# Nanobody variants against Eubacterium Gp10

The target is the Gp10 protein from Eubacterium, possibly a single domain of it. The nanobody's site centres on a helix bearing acidic and hydrophobic side chains, together with the loop that follows it.

Target sequence: MFKLEDISEKVFDALVYLQHPDKQVVFESWYRQDIDLTHIVFQQIEETPKSFADDEIESVEHVVSVDVFGKDSREVHKMKVDAIKYMRNAGFVWTGTGYEYLREIDYYHQELKFYYLEEL

Starting nanobody: QGQLVESGGGLVQPGGSLRLSCADAGSTSNILAMGWYRQAPGKERELVARILRYGAINYADFVKGRFTISRDNAKSTLYLQMNSLKPEDTAMYYCAKLLRIGRRYARYYWGQGTRVTVSA

Predicted complex (target, then binder):
């Protein structure tokens, strides 16, 4: 019998140090467009078991999205840099970044993608 | 979640020293970080120094080695040793703790503050 890590908890624990002193700004899978502070939404995108030798799963590959949103591009950039640092310190591999400006709500958006290999 | 009580503030001449203390009467479980913030008149509250639960310490750039944060776990007390004080260090100093209060939720809890005045 194998045990899977709660990868979302691992991501939250890595990013919790980015909490704003006064308000919640790090969220799992939740989305609210009425937050004016720079904030993070994260979620697991993929969970893929690997290696079935002798009916055993030897590892699980995880892909996680960490999305930074905010109205100030400098604040968004700072939070992105810090998020990459904390995620890497927790053993995640930064694999890519998407960028967009969401004109209708005046938000800068940085989508960070991370990879984590869980060995069982 | 307990109450944080700061002490040790006062009036001091430039170049002088003060030691701030923060007694934590609440639970010590689930503390992710403890630290000191300050707020000068007309300015936003800013980080001075923070100890993360795994021992890492974050100092603000303006500290430049003049302040030292420490914690006595046996006494549940956080300290800030402030040396080489400057007039620009004049502010209300707040003790804060970052507490995990849910699986995906953490927030800061604040003391009432202790005033530091640095003037000739």

All structures and effects on binding here are computed rather than measured, and reflect how a structure prediction model rates each interface. Residues are numbered sequentially along each chain, not by an antibody scheme. Each mutant is made from, and compared with, the best design so far.

## 1. Y105L

Tyr105 in the binder's CDR3 rests against target Gln24. With leucine, the design ranks about the same, so tyrosine stays. Leucine also meets Gln24, suggesting that this contact needs no ring, and binder Tyr108 picks up target Gln19.

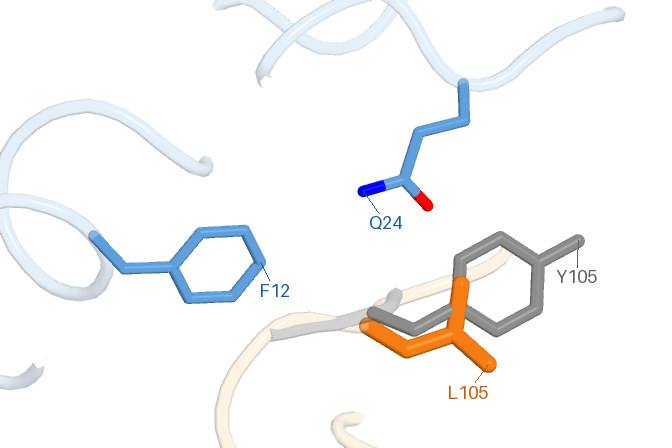
Y105L near target Phe12 and Gln24, with the old side chain gray, the new one orange and target residues blue. Here and below, any dashes link polar atoms that lie close in one sampled model; only those that persist from model to model count as bonds in the text.

## 2. R100K

Arg100 in CDR3 lies against target Glu9 and forms salt bridges with Glu9 and Asp13. The mutant ranks better and is carried forward. Lysine keeps the bridges, while binder Arg103 gains packing and a salt bridge with Glu9, and binder Arg104 leaves target Phe12. The smaller charged group may give Arg103 room.

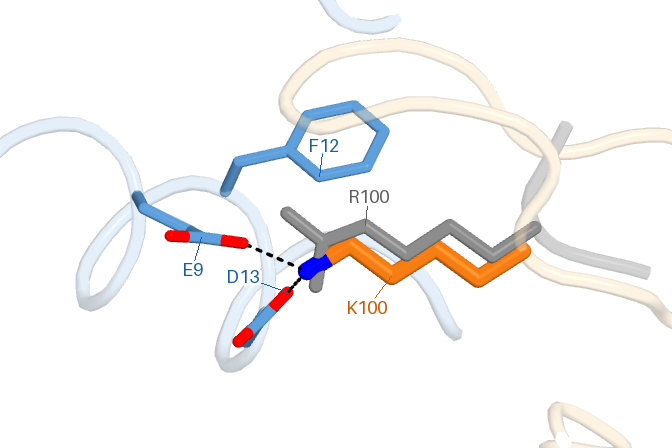
R100K with target Glu9, Phe12 and Asp13.

## 3. Y105I

Binder Tyr105, still against target Gln24, becomes isoleucine. Predicted binding is essentially unchanged, and the mutation is dropped. Isoleucine only grazes target Phe12 and Gln24, while binder Arg104 regains Phe12. The side chain at 105 seems to contribute little.

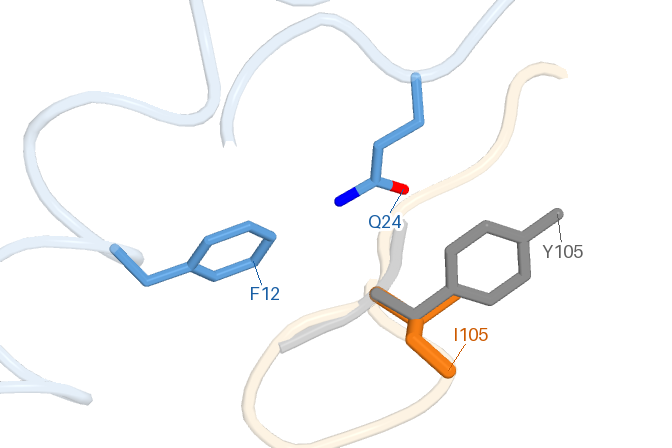
Y105I beside target Phe12 and Gln24.

## 4. Y108V

Tyr108 in CDR3 covers the target loop at Gln19, His20 and Pro21. The valine mutant scores far below the best design so far. It cannot be placed reliably on the target, so its contacts are unknown; valine is probably too short to span the loop.

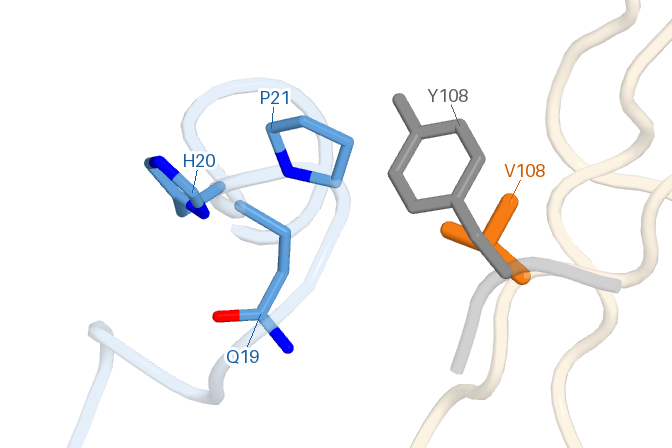
Y108V with target Gln19, His20 and Pro21.

## 5. K100N

Binder Lys100 pairs with target Glu9 and Asp13. Asparagine here is predicted to weaken binding. It makes no lasting contact, and binder Arg103 loses Glu9, although binder Arg104 recovers target Phe12. A short, neutral side chain apparently cannot engage these acids.

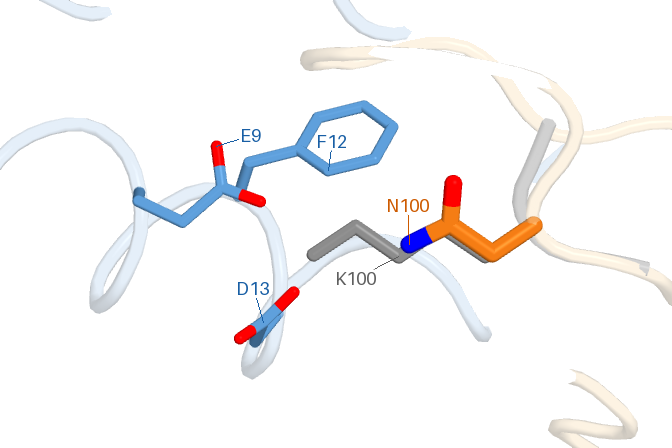
K100N near target Glu9, Phe12 and Asp13.

## 6. Y54I

Tyr54 in CDR2 has no consistent contact with the target. With isoleucine the modelled interaction gets stronger, and the mutation is kept. Ile54 sits against target Tyr17 and Tyr86, and binder Leu52 now reaches Tyr86 too. The compact, branched side chain likely fits these rings better, extending the hydrophobic patch.

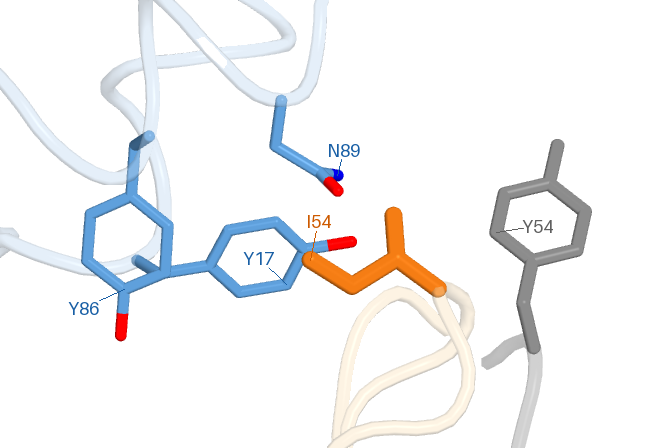
Y54I with target Tyr17, Tyr86 and Asn89.

## 7. R104L

Arg104 in CDR3 forms salt bridges with target Asp6 and Glu28 and lies along Ser8, Glu9 and Glu28. Leucine is expected to enhance affinity, making this the best design so far. It gives up the bridges but touches target Glu9, Phe12 and Glu28. Covering Phe12 may be worth more than ion pairs that compete with water.

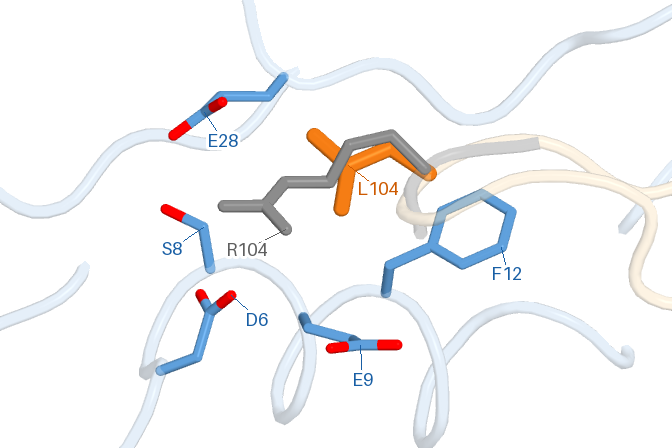
R104L among target Asp6, Ser8, Glu9, Phe12 and Glu28.

## 8. Y105P

Binder Tyr105 leans on target Gln24. Proline in its place ranks far worse, and the predicted complex is too uncertain to interpret. Since leucine and isoleucine are tolerated, the likely cause is proline's constrained backbone, which could distort CDR3 where binder Ala106 hydrogen-bonds to target Gln19.

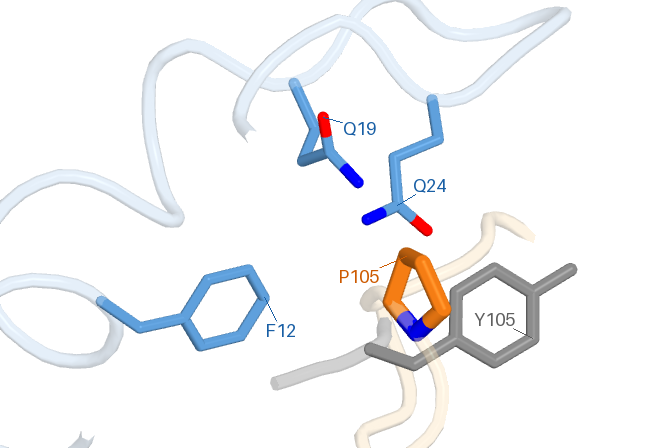
Y105P laid onto the earlier design's pose, with target Phe12, Gln19 and Gln24.

## 9. K100R

Binder Lys100, which touches target Glu9 and bridges to Glu9 and Asp13, reverts to arginine. The mutant scores below the best design so far. Arginine makes the same contacts, but binder Arg103 no longer rests on Glu9, which again suggests crowding by the larger group.

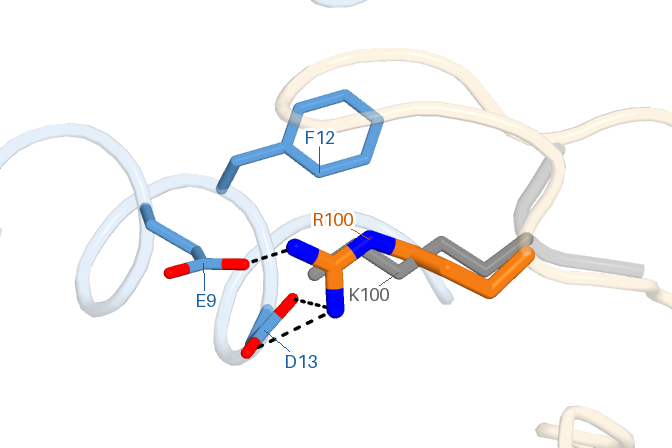
K100R beside target Glu9, Phe12 and Asp13.

## 10. L98V

Leu98 in CDR3 meets Val16 on the target helix. Shortening it to valine makes the modelled interaction much weaker. Val98 has no stable partner, binder Tyr37 and Tyr108 lose target Pro21 and His20 respectively, and binder Ala106 loses its backbone hydrogen bond to target Gln19. Leucine's reach probably helps seat this whole region.

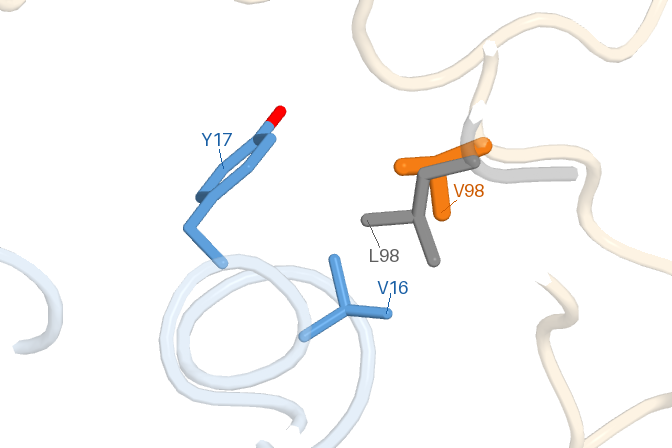
L98V with target Val16 and Tyr17.

## 11. L104F

Binder Leu104 contacts target Glu9, Phe12 and Glu28. Phenylalanine scores about level with it, so leucine remains. Phe104 keeps those partners and adds target Ser8, Phe42 and a backbone hydrogen bond to Gln24, while binder Lys100 reaches Phe12. The extra contacts bring no evident benefit, perhaps because leucine already covers the useful surface.

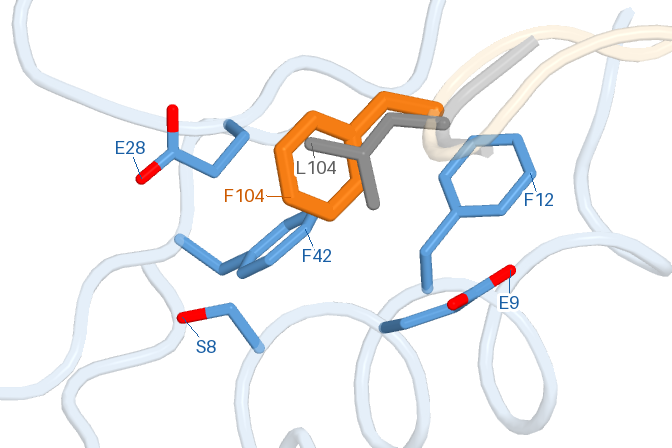
L104F among target Ser8, Glu9, Phe12, Glu28 and Phe42.

## 12. L52N

Leu52 in CDR2 lies against target Tyr17 and Tyr86. Asparagine is expected to reduce affinity sharply. It retains only Tyr17, which loses binder Ile54 and the hydrogen bond from binder Arg50; binder Tyr37 also leaves target Pro21. New packing by binder Arg50 and Leu98 against Tyr17, and binder Lys100 against target Phe12, does not compensate. A polar amide likely disrupts the hydrophobic patch.

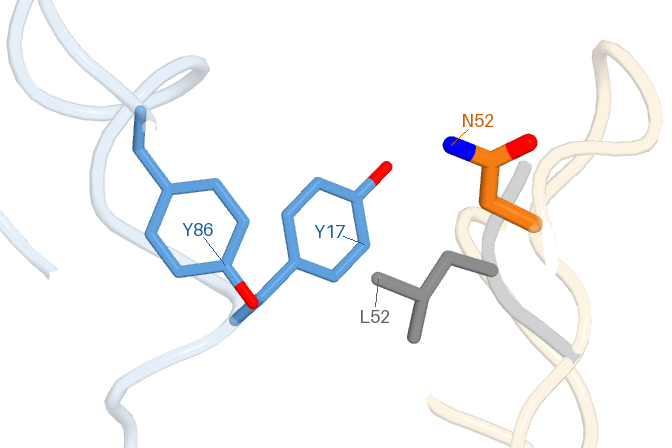
L52N with target Tyr17 and Tyr86.

## 13. Y108M

Binder Tyr108 sits over target His20 and Pro21. The methionine mutant ranks worse. Met108 holds only Pro21, and binder Tyr37 loses that residue. A flexible chain seems to replace just part of the ring's broad surface.

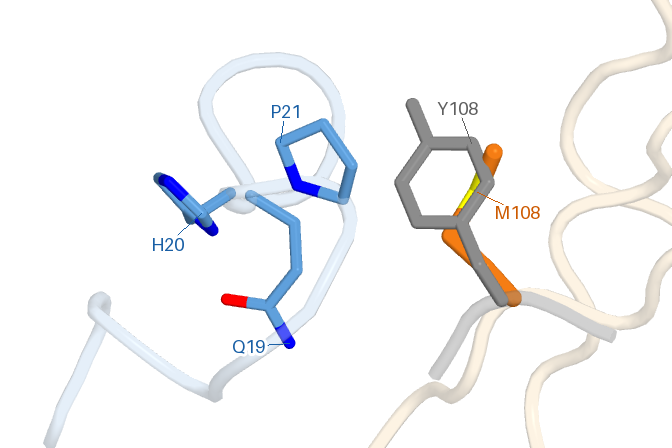
Y108M near target Gln19, His20 and Pro21.

## 14. K100H

Histidine replaces binder Lys100, the salt-bridge partner of target Glu9 and Asp13. The modelled interaction gets weaker. His100 offers only a hydrogen bond to Asp13, and binder Arg103 slips off Glu9. Histidine is shorter and mostly uncharged, which probably suits these acids less well.

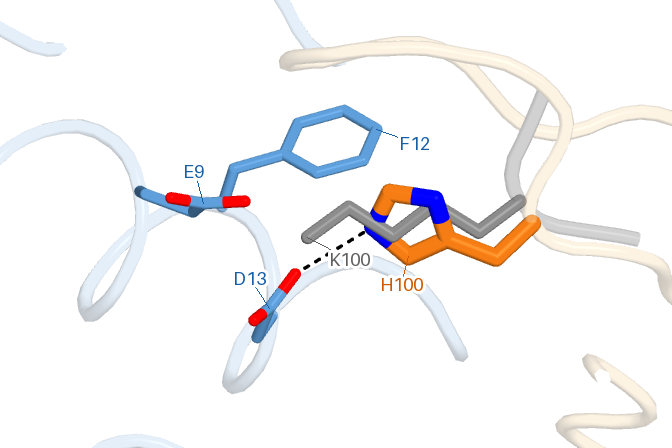
K100H with target Glu9, Phe12 and Asp13.

## 15. L32I

Leu32 in CDR1 touches target Val16. Isoleucine leaves the ranking about where it is and is not adopted. It contacts target Val16 and Tyr17, and binder Lys100 adds packing against target Asp13. Either isomer appears to supply enough hydrophobic surface.

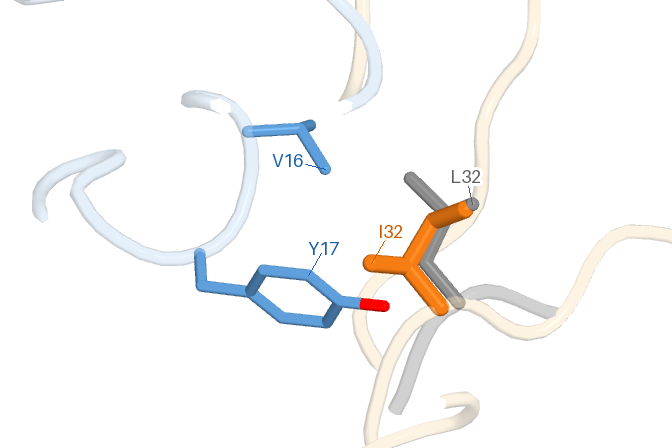
L32I beside target Val16 and Tyr17.

## 16. L104K

Binder Leu104 sits among target Glu9, Phe12 and Glu28. A lysine there is predicted to weaken binding. It keeps these contacts and adds target Ser8 and a salt bridge to Glu28, while binder Arg103 bridges to Glu9. The contacts alone do not explain the result, though partly burying a charge beside Phe12 may be costly.

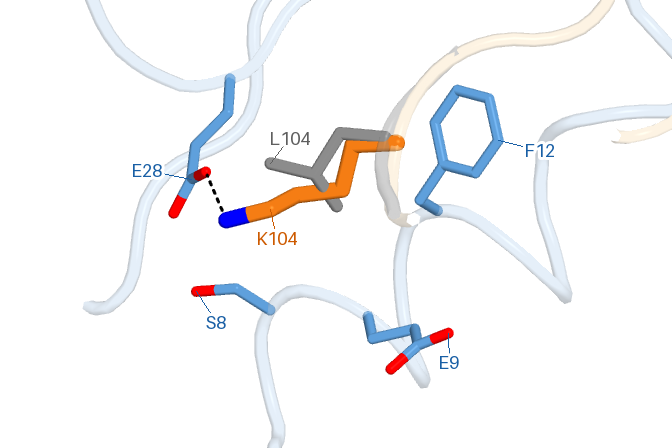
L104K with target Ser8, Glu9, Phe12 and Glu28.

## 17. L52D

Binder Leu52, in contact with target Tyr17 and Tyr86, becomes aspartate. This mutant scores below the best design so far. Asp52 touches only Tyr17, binder Ile54 loses both tyrosines, and binder Arg50 loses its hydrogen bond to the Tyr17 backbone. As with asparagine, lost hydrophobic packing is the likely cause.

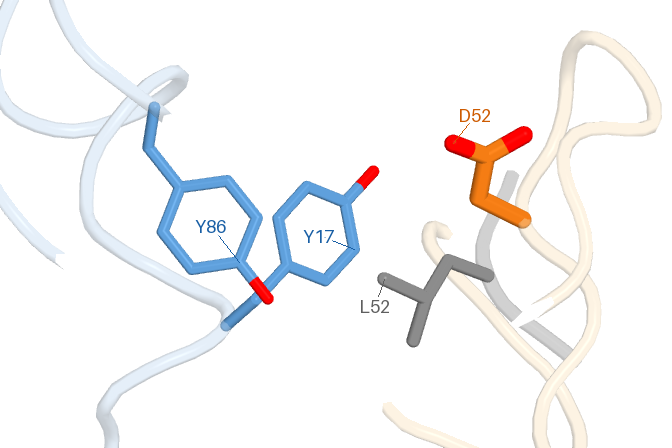
L52D near target Tyr17 and Tyr86.

## 18. I54F

Binder Ile54 nestles against target Tyr17 and Tyr86. Phenylalanine ranks worse. Like the original tyrosine, it finds no lasting contact, and binder Leu98 also loses target Val16. Shape therefore seems to matter here, beyond hydrophobicity.

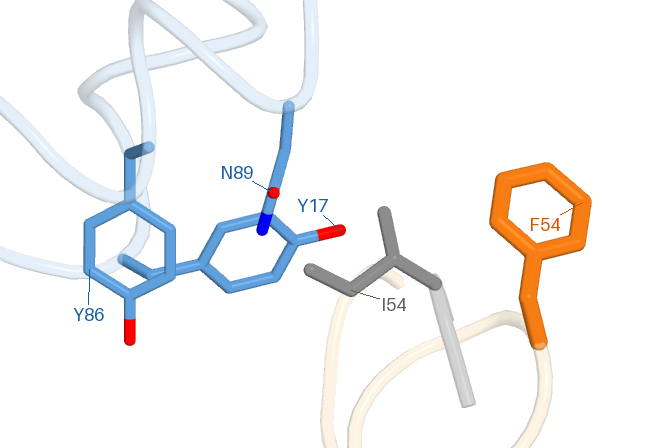
I54F with target Tyr17, Tyr86 and Asn89.

## 19. L104V

Binder Leu104 spans target Glu9, Phe12 and Glu28. Changing it to valine is expected to reduce affinity. Val104 reaches only Phe12, and a new salt bridge from binder Arg103 to Glu28 does not make up the difference. Valine is probably too small for this surface.

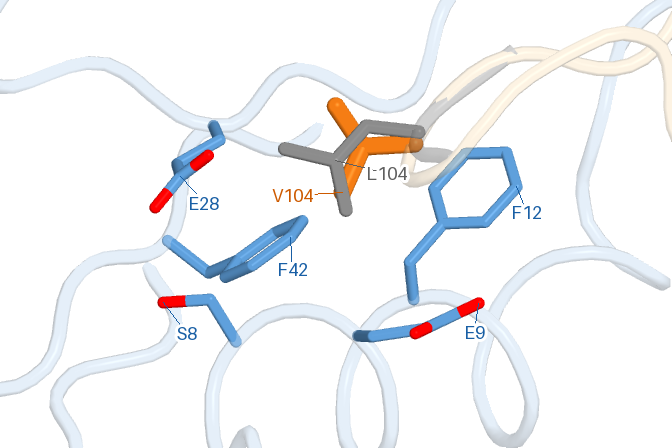
L104V among target Ser8, Glu9, Phe12, Glu28 and Phe42.

## Final design

The best design overall is R100K + Y54I + R104L. It ranks far better than the start, and its interface is predicted with confidence.

Final nanobody: QGQLVESGGGLVQPGGSLRLSCADAGSTSNILAMGWYRQAPGKERELVARILRIGAINYADFVKGRFTISRDNAKSTLYLQMNSLKPEDTAMYYCAKLLKIGRLYARYYWGQGTRVTVSA

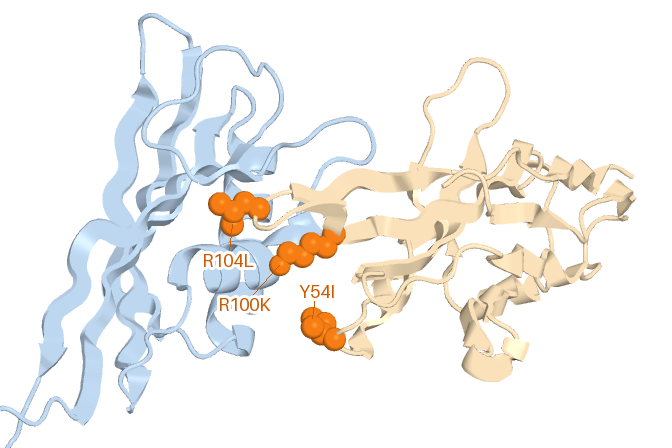
The final complex, with the target pale blue, the binder pale orange and the side chains changed by R100K + Y54I + R104L as orange spheres.

## What this target wants from a binder

The predictions favor well-fitted hydrophobic side chains along the target helix. Binder Leu52 and Ile54 cover target Tyr17 and Tyr86, while binder Leu98 and either leucine or isoleucine at 32 meet target Val16. At binder position 104, leucine or phenylalanine suits target Phe12 despite the surrounding acids.

Positive charge is favored at binder position 100, where lysine serves target Glu9 and Asp13 better than arginine. The target's His20 and Pro21 favor the broad ring of binder Tyr108, with framework Tyr37 and Trp110, both untested, also touching Pro21.

On the binder, the predictions argue against polar residues at 52, aromatic rings at 54, asparagine or histidine at 100, positive charge at 104, methionine at 108, and valine at 98, 104 or 108. Position 105 accepts tyrosine, leucine or isoleucine, but proline is strongly disfavored.